Nanobody mutations against a Planococcaceae post-transcriptional regulator

The target was a post-transcriptional regulator from Planococcaceae, or possibly one domain of it.

Target sequence: MDKGEQALYDKVEMVLDSKVSEFELYHFTTVTKKDLWEFAKVKFWKKKRLDELPLHQIVADLYAISPSTYMSVTQIQQFKSENWFSELKKEDLEQLLNPR

Starting nanobody, numbered sequentially rather than by an antibody scheme: EVQLVESGGGLVQPGGSLRLSCAASGFTFTTLDAIGWVRRAPGKGEELVARLFLFFGTTYYADSVKGRFTISADISKNTAYLQMNSLRVEDTAVYYCARLRFDIDTGELDVIWGQGTLVTVSS

Backbone model:
């Protein structure tokens, strides 16, 4: 996280704190402020520059993260990752591990 | 510049222990991630040694290492680990760390690989 991103994170940390408390009410006690920040970067801001977003939009996007949506993404991640290694072709793996 | 940097490899006698580290740079590990360790031994194919799902805390270990190796992560230090105990000559390999993250836009896993660290188990 660069200095500009860190400064923005620090400005909205109380929103992230509130969101973590919401997740804890739904028994998702392992989700951290950084987890929620990275989720927002992937879900809302992937094709955007953070320095171009008004602060109120960043706050609104963070509040929009729901425990149910987060759980759905993690369940898909688990399913895909369980099959990951068996689906790799040897030739593709060699290119990834030996690109030097 | 997104990368994983492994460290902790080296030469060790059979029965010894090593702890491999995998430090993330340019990104932060989150509970959206899985972490894997893959090894490649000379003259042998690649083997998935261990995998950790950060959200669920669940692990996978290859039968060849079960009970001897432990995968873990410290998200606050942005680092994953592979503790290797009771090492055998057969564990000699280059060990690679990988981060797996589901990309909701493409529906595919986004994988970041480390450069590898050599572990040699020899008398």
């Amino acid at each position: 996280m660069d200095k500009g991103e860190q400064a923005l994170y620090d400005k909205v940390e109380m929103v992230l704190d509130s969101k973590v408390s919401e997740f804890e009410l739904y028994h998702f006690t392992t989700v951290t402020k950084k987890d929620l920040w990275e989720f927002a970067k992937v879900k809302f801001w992937k094709k955007k520059r953070l320095d171009e977003l008004p602060l109120h939009q960043i706050v609104a996007d963070l509040y929009a993260i729901s425990p149910s949506t987060y759980m759905s993404v993690t369940q898909i991640q688990q399913f895909k990752s369980e099959n990951w290694f068996s689906e790799l072709k040897k030739e593709d793996l060699e290119q990834l591990l030996n690109p030097r | 510049e997104v990368q994983l940097v492994e460290s902790g490899g080296g030469l060790v006698q059979p029965g010894g222990s090593l702890r491999l580290s995998c430090a993330a740079s340019g990104f932060t590990f989150t509970t959206l991630d899985a972490i894997g360790w893959v090894r490649r031994a000379p003259g042998k194919g690649e083997e998935l040694v261990a995998r950790l799902f950060l959200f669920f805390g669940t692990t996978y270990y290859a039968d060849s290492v079960k009970g001897r190796f432990t995968i873990s992560a410290d998200i606050s230090k942005n680092t994953a680990y592979l503790q290797m105990n009771s090492l055998r000559v057969e564990d000699t390999a280059v060990y690679y760390c990988a981060r797996l993250r589901f990309d909701i836009d493409t529906g595919e896993l986004d994988v970041i690989w480390g450069q590898g660290t050599l572990v040699t188990v020899s008398s």

All structures and binding outcomes described here were computed, and none was measured.

In step 1, the binder carrying p.Leu32Met in CDR1 was predicted to attach about as firmly as the starting design, which remained the running best. Leucine had rested against target Phe39 and Tyr70, with a backbone hydrogen bond to Gln77. Methionine, similarly hydrophobic but longer and more flexible, kept these contacts and also reached target Thr74, to no evident benefit.

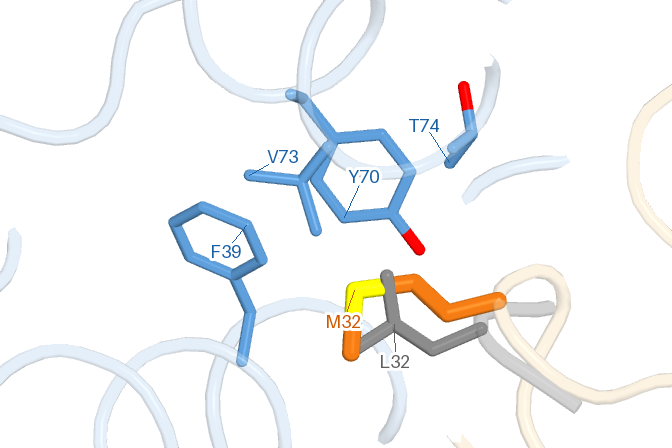
The p.Leu32Met site, with the old side chain in gray, the new one in orange and target Phe39, Tyr70, Val73 and Thr74 in blue. These views use one predicted model apiece and draw its polar contacts as dashes; a bond that most other predictions lack is treated as absent in the text.

Step 2 introduced p.Ala34Leu in CDR1, which underperformed the running best in predicted binding and was dropped. Alanine had only grazed target Gln77 and Ser81, and with leucine the complex could not be modelled reliably. There may have been too little room for a larger, branched side chain.

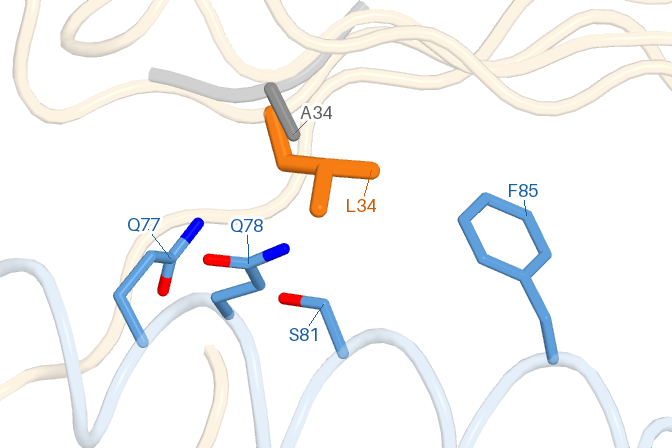
The p.Ala34Leu site with target Gln77, Gln78, Ser81 and Phe85.

In step 3, the p.Gly107Tyr variant was predicted to engage the target about as strongly as the running best did, and was not kept. This CDR3 position retained its backbone hydrogen bond to target Lys80, while the new ring lay against Ile76 and Lys80. The loop apparently did not need glycine here, but gained little from a ring.

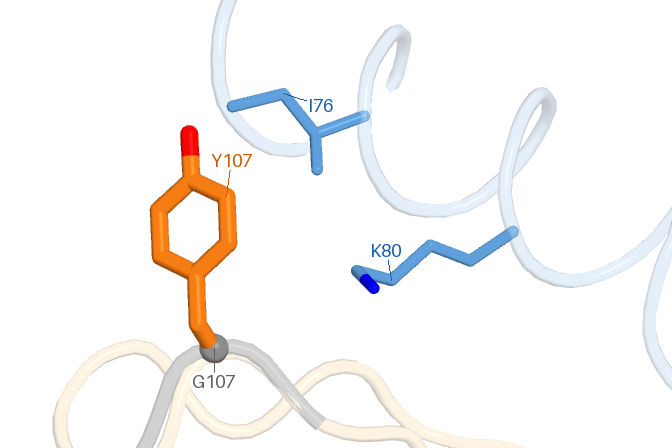
The p.Gly107Tyr site with target Ile76 and Lys80.

In step 4, p.Leu32Thr left the binder's computed hold about as it was, and leucine stayed. The smaller, polar threonine still met target Phe39 and Tyr70 but lacked the backbone hydrogen bond to Gln77. Binder Thr31 also lost its hydrogen bonding to target Asp35. Gains in CDR3 may have compensated, as binder Arg101 reached target Val42 and binder Phe102 made a backbone hydrogen bond to target Lys43.

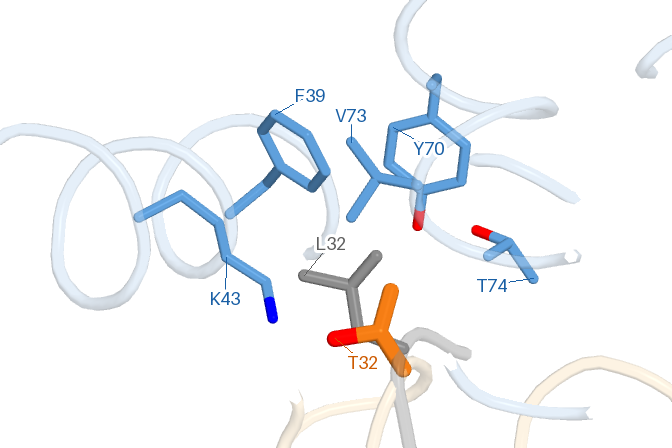
The p.Leu32Thr site with target Phe39, Lys43, Tyr70, Val73 and Thr74.

In step 5, the p.Leu32Val variant was modelled as roughly as good a binder as the running best, which stood. The shorter valine kept the contact with target Tyr70 and the backbone hydrogen bond to Gln77, but fell short of Phe39. Elsewhere, binder Arg51 and Leu100 gained contact with target Phe85 as binder Glu46 lost it. Position 32 seemed tolerant of uncharged side chains of several shapes.

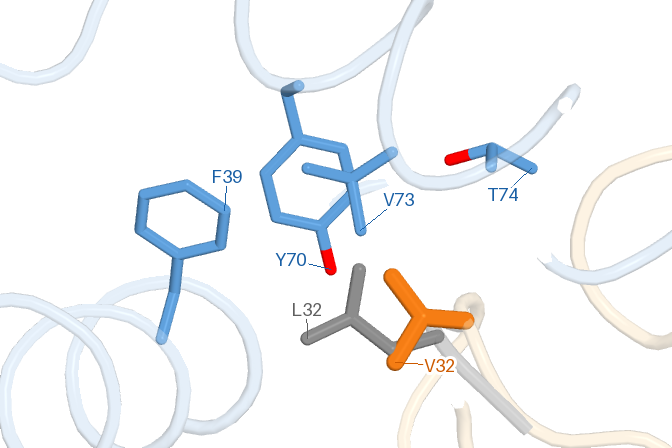
The p.Leu32Val site with target Phe39, Tyr70, Val73 and Thr74.

What p.Ile104Phe did to predicted binding in step 6 was improve it, and this variant became the running best. Isoleucine in CDR3 had touched target Lys43 and Val73; phenylalanine kept both and added Val42. The broader ring probably covered this patch of nonpolar side chains and lysine's hydrocarbon stem more fully. Binder Leu109 also gained contact with target Ser81, while binder Thr30 parted from target Asp35.

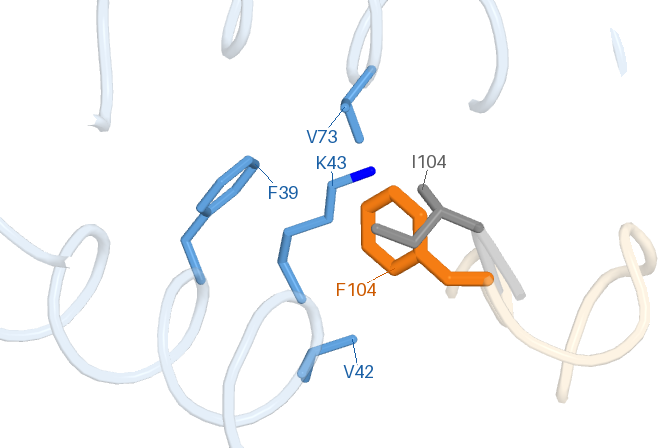
The p.Ile104Phe site with target Phe39, Val42, Lys43 and Val73.

In step 7, the binder carrying p.Arg101Asn in CDR3 was expected to attach less firmly than the running best, so arginine was retained. That arginine had formed a salt bridge with target Glu38 in the starting design, but by now only brushed Glu38 and Gln77. The shorter, neutral asparagine made similarly faint contact with target Val42 and Gln77. These marginal contacts did not explain the decline.

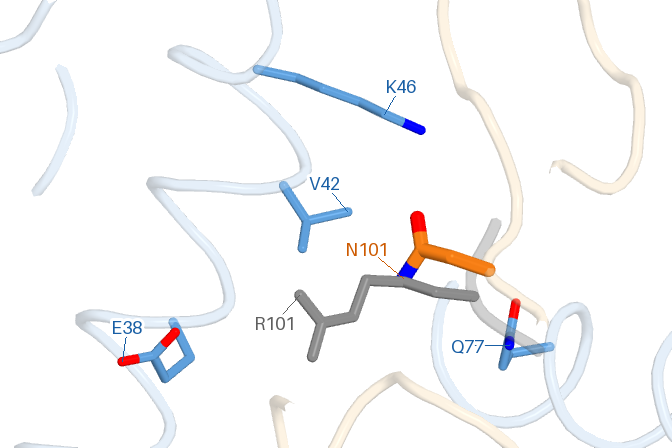
The p.Arg101Asn site with target Glu38, Val42, Lys46 and Gln77.

Step 8 introduced p.Phe102Tyr in CDR3, which roughly matched the running best in predicted binding and was not adopted. Either ring lay against target Ile76 and Lys80, and the backbone hydrogen bond to Gln77 persisted, although tyrosine no longer packed against that glutamine. The added hydroxyl appeared to find no useful partner.

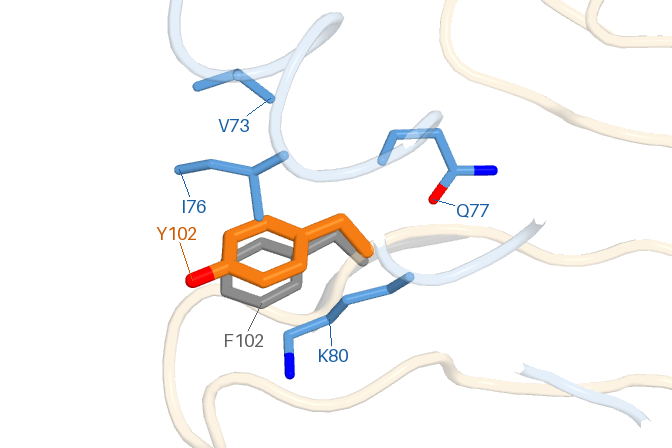
The p.Phe102Tyr site with target Val73, Ile76, Gln77 and Lys80.

In step 9, the p.Leu32Glu variant was predicted to engage the target far less strongly than the running best did, and was discarded. Leucine had sat against target Phe39 and Tyr70, whereas the glutamate variant had no dependable placement on the target. Since methionine, valine and even polar threonine had been tolerated, the likely problem was the cost of stripping water from a negative charge beside those aromatic rings.

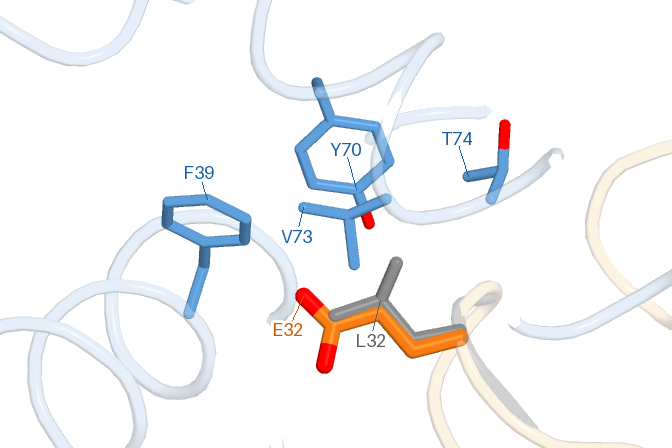
The p.Leu32Glu variant laid onto the earlier design's pose, with target Phe39, Tyr70, Val73 and Thr74.

In step 10, p.Leu109Phe in CDR3 left the modelled hold looser than that of the running best, and leucine was kept. Both side chains touched target Lys80, Ser81 and Trp84. However, binder Phe104 lost target Val42 and binder Gly107 lost its backbone hydrogen bond to target Lys80. The bulkier ring may have displaced the loop, at a cost that a new hydrogen bond from binder Thr58 to target Gln78 did not repay.

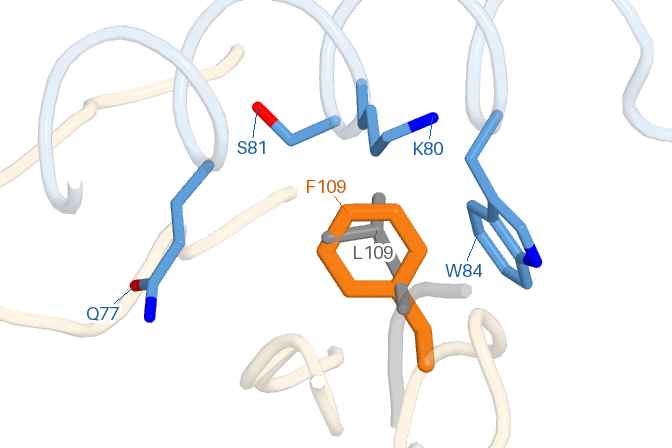
The p.Leu109Phe site with target Gln77, Lys80, Ser81 and Trp84.

In step 11, the p.Phe53Asp variant was computed to be a better binder than the running best and replaced it. This CDR2 position leaned on target Gln78 both before and after. Binder Thr58 gained a hydrogen bond to that glutamine and binder Arg101 settled against target Glu38, while binder Phe55 lost touch with target Phe28. A small, charged residue may have suited this polar stretch of helix better than a ring. The Thr58 bond was not a sufficient explanation, having also appeared in step 10.

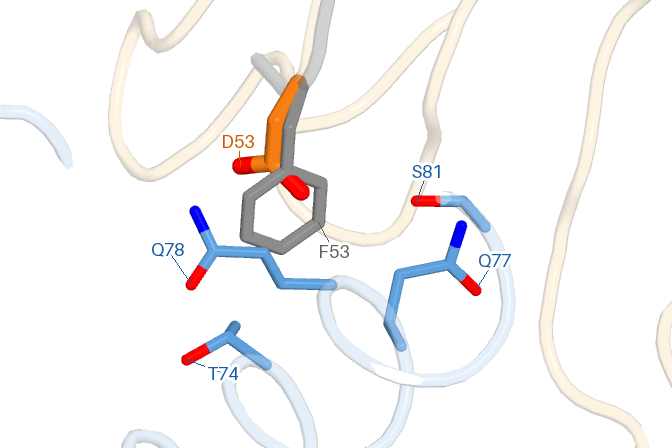
The p.Phe53Asp site with target Thr74, Gln77, Gln78 and Ser81.

What p.Leu100Ala did to predicted binding in step 12 was reduce it, so the running best stood. This CDR3 position kept its backbone hydrogen bond to target Gln77 but traded contact with Ser81 and Trp84 for Phe85. Binder Val38 also lost target Trp84, and binder Thr31 lost a hydrogen bond to target Asp35. A methyl group was probably too small to replace leucine against the broad tryptophan ring.

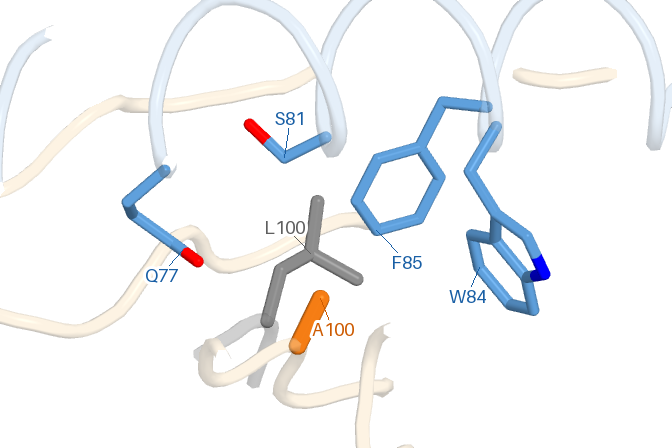
The p.Leu100Ala site with target Gln77, Ser81, Trp84 and Phe85.

In step 13, the binder carrying p.Phe55Asn in CDR2 was predicted to attach far less firmly than the running best, and was set aside. Phenylalanine had nestled among target Val31, Tyr70, Met71 and Thr74. Asparagine reached only Thr74, forming a hydrogen bond there, and binder Leu32 came away from target Tyr70. The new polar bond was apparently a poor exchange for covering a largely hydrophobic patch.

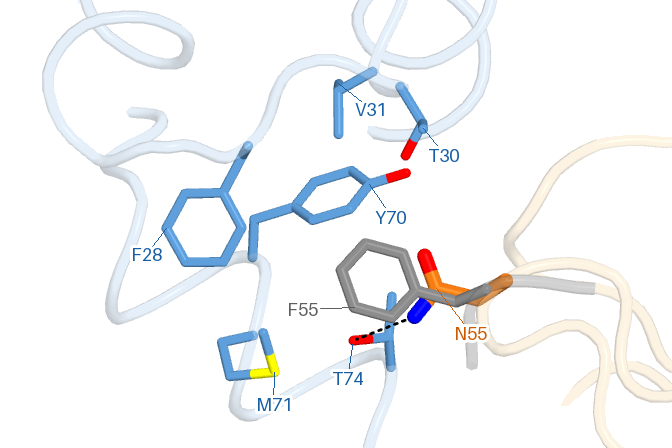
The p.Phe55Asn site with target Phe28, Thr30, Val31, Tyr70, Met71 and Thr74.

In step 14, p.Thr31Glu in CDR1 left the computed hold far looser than that of the running best, and was rejected. Threonine had hydrogen-bonded to target Asp35 through both backbone and side chain, and also to Tyr70. Glutamate gave all this up for a salt bridge with target Lys43, and neighbouring binder Leu32 lost target Glu38 and Tyr70. A longer, negative side chain was probably repelled by target Asp35 and could not donate hydrogen bonds as the hydroxyl could.

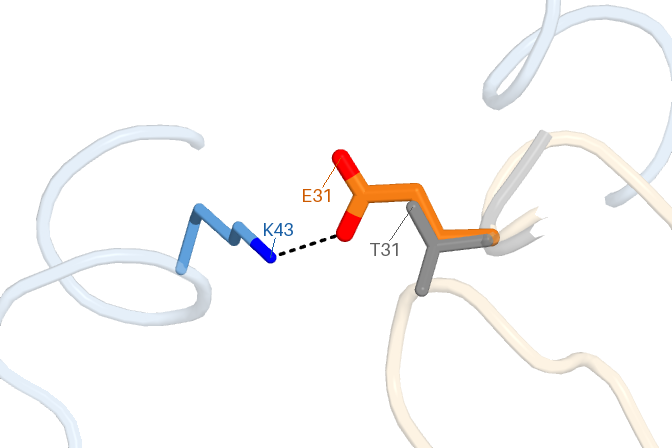
The p.Thr31Glu site with target Lys43, the old binder laid onto the new pose.

In step 15, the p.Thr30Phe variant was modelled as a better binder than the running best and was carried forward. Threonine at this CDR1 position had touched only target Glu38, while phenylalanine spread along the helix over Asp35, Glu38, Phe39 and Val42. Binder Phe104 now reached target Phe39 too, and binder Arg101 met target Val42 while losing its salt bridge with Glu38. The wider nonpolar contact plausibly outweighed that loss.

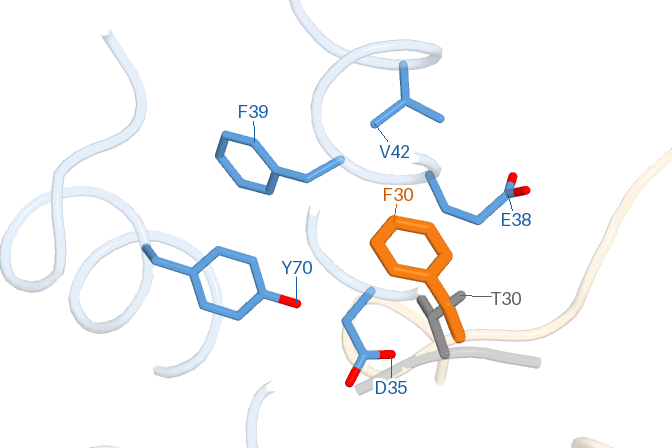
The p.Thr30Phe site with target Asp35, Glu38, Phe39, Val42 and Tyr70.

What p.Arg101Lys did to predicted binding in step 16 was reduce it sharply, and the running best kept its arginine. Arginine had rested on target Val42, whereas lysine merely skimmed Gln77, to which binder Leu32 regained a backbone hydrogen bond. Positive charge alone was evidently not enough. With asparagine also unfavorable, arginine's reach or flat guanidinium group may have mattered, though the contacts did not account for so large a drop.

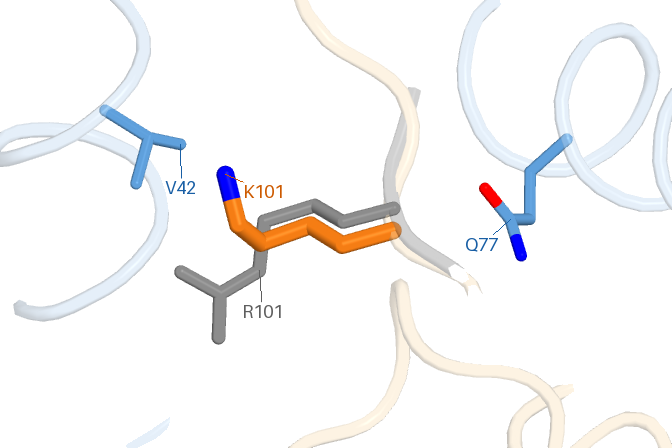
The p.Arg101Lys site with target Val42 and Gln77.

In step 17, the binder carrying p.Glu108Arg in CDR3 was expected to attach about as firmly as the running best, and the mutation was not kept. Glutamate had formed a salt bridge with target Lys80, while arginine found no lasting contact with the target. The bridge seemingly contributed little, as is common for charge pairs that remain exposed to water.

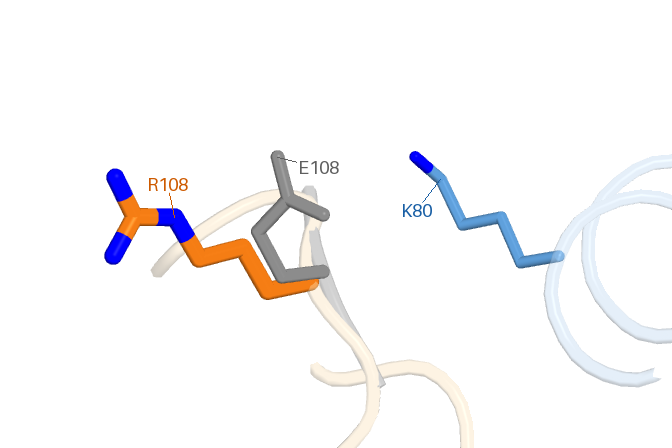
The p.Glu108Arg site with target Lys80.

Step 18 introduced p.Gly107Tyr again, now on the updated running best, which it roughly matched in predicted binding, so glycine stayed. The backbone hydrogen bond to target Lys80 survived, but the ring lacked the packing seen in step 3. Both results suggested that the side chain mattered little at this CDR3 position.

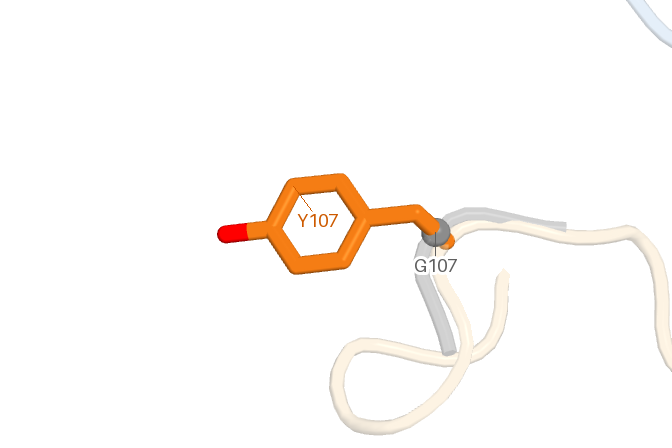
The p.Gly107Tyr site, with no target residue near enough to be drawn.

The best design overall carried p.Thr30Phe/p.Phe53Asp/p.Ile104Phe. It was predicted to bind far better than the starting nanobody, and its interface was modelled with confidence.

Final sequence: EVQLVESGGGLVQPGGSLRLSCAASGFTFFTLDAIGWVRRAPGKGEELVARLDLFFGTTYYADSVKGRFTISADISKNTAYLQMNSLRVEDTAVYYCARLRFDFDTGELDVIWGQGTLVTVSS

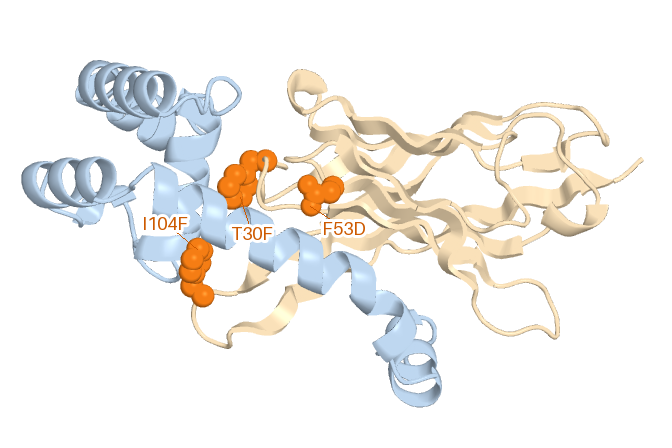
The whole final complex, with the target in pale blue, the binder in pale orange and the p.Thr30Phe/p.Phe53Asp/p.Ile104Phe side chains as orange spheres.

The predictions favored a binder that covered the target's hydrophobic patches with well-fitted nonpolar side chains. Aromatic rings at binder positions 30 and 104 shared the surface around target Phe39 and Val42, and binder Phe55 covered target Tyr70, Met71 and Thr74. Around target Trp84, leucine was preferred to alanine at binder position 100 and to phenylalanine at 109. Binder framework residues Val38, Leu48, Tyr96 and Trp113 extended the interface over target Trp84, Phe85, Leu93, Leu96 and Leu97, but were never varied.

Among the binder's polar residues, the predictions favored a small hydrogen-bonding threonine at 31, aspartate over phenylalanine at 53, and arginine over lysine or asparagine at 101. Binder position 32 accepted several uncharged side chains, and the mutations tried at 102, 107 and 108 made little difference. The changes to avoid most, by their predicted cost, were a negative charge at binder position 31 or 32, a small polar replacement for Phe55 and lysine at 101, followed by added bulk at 34 or 109, a shortened side chain at 100 and asparagine at 101.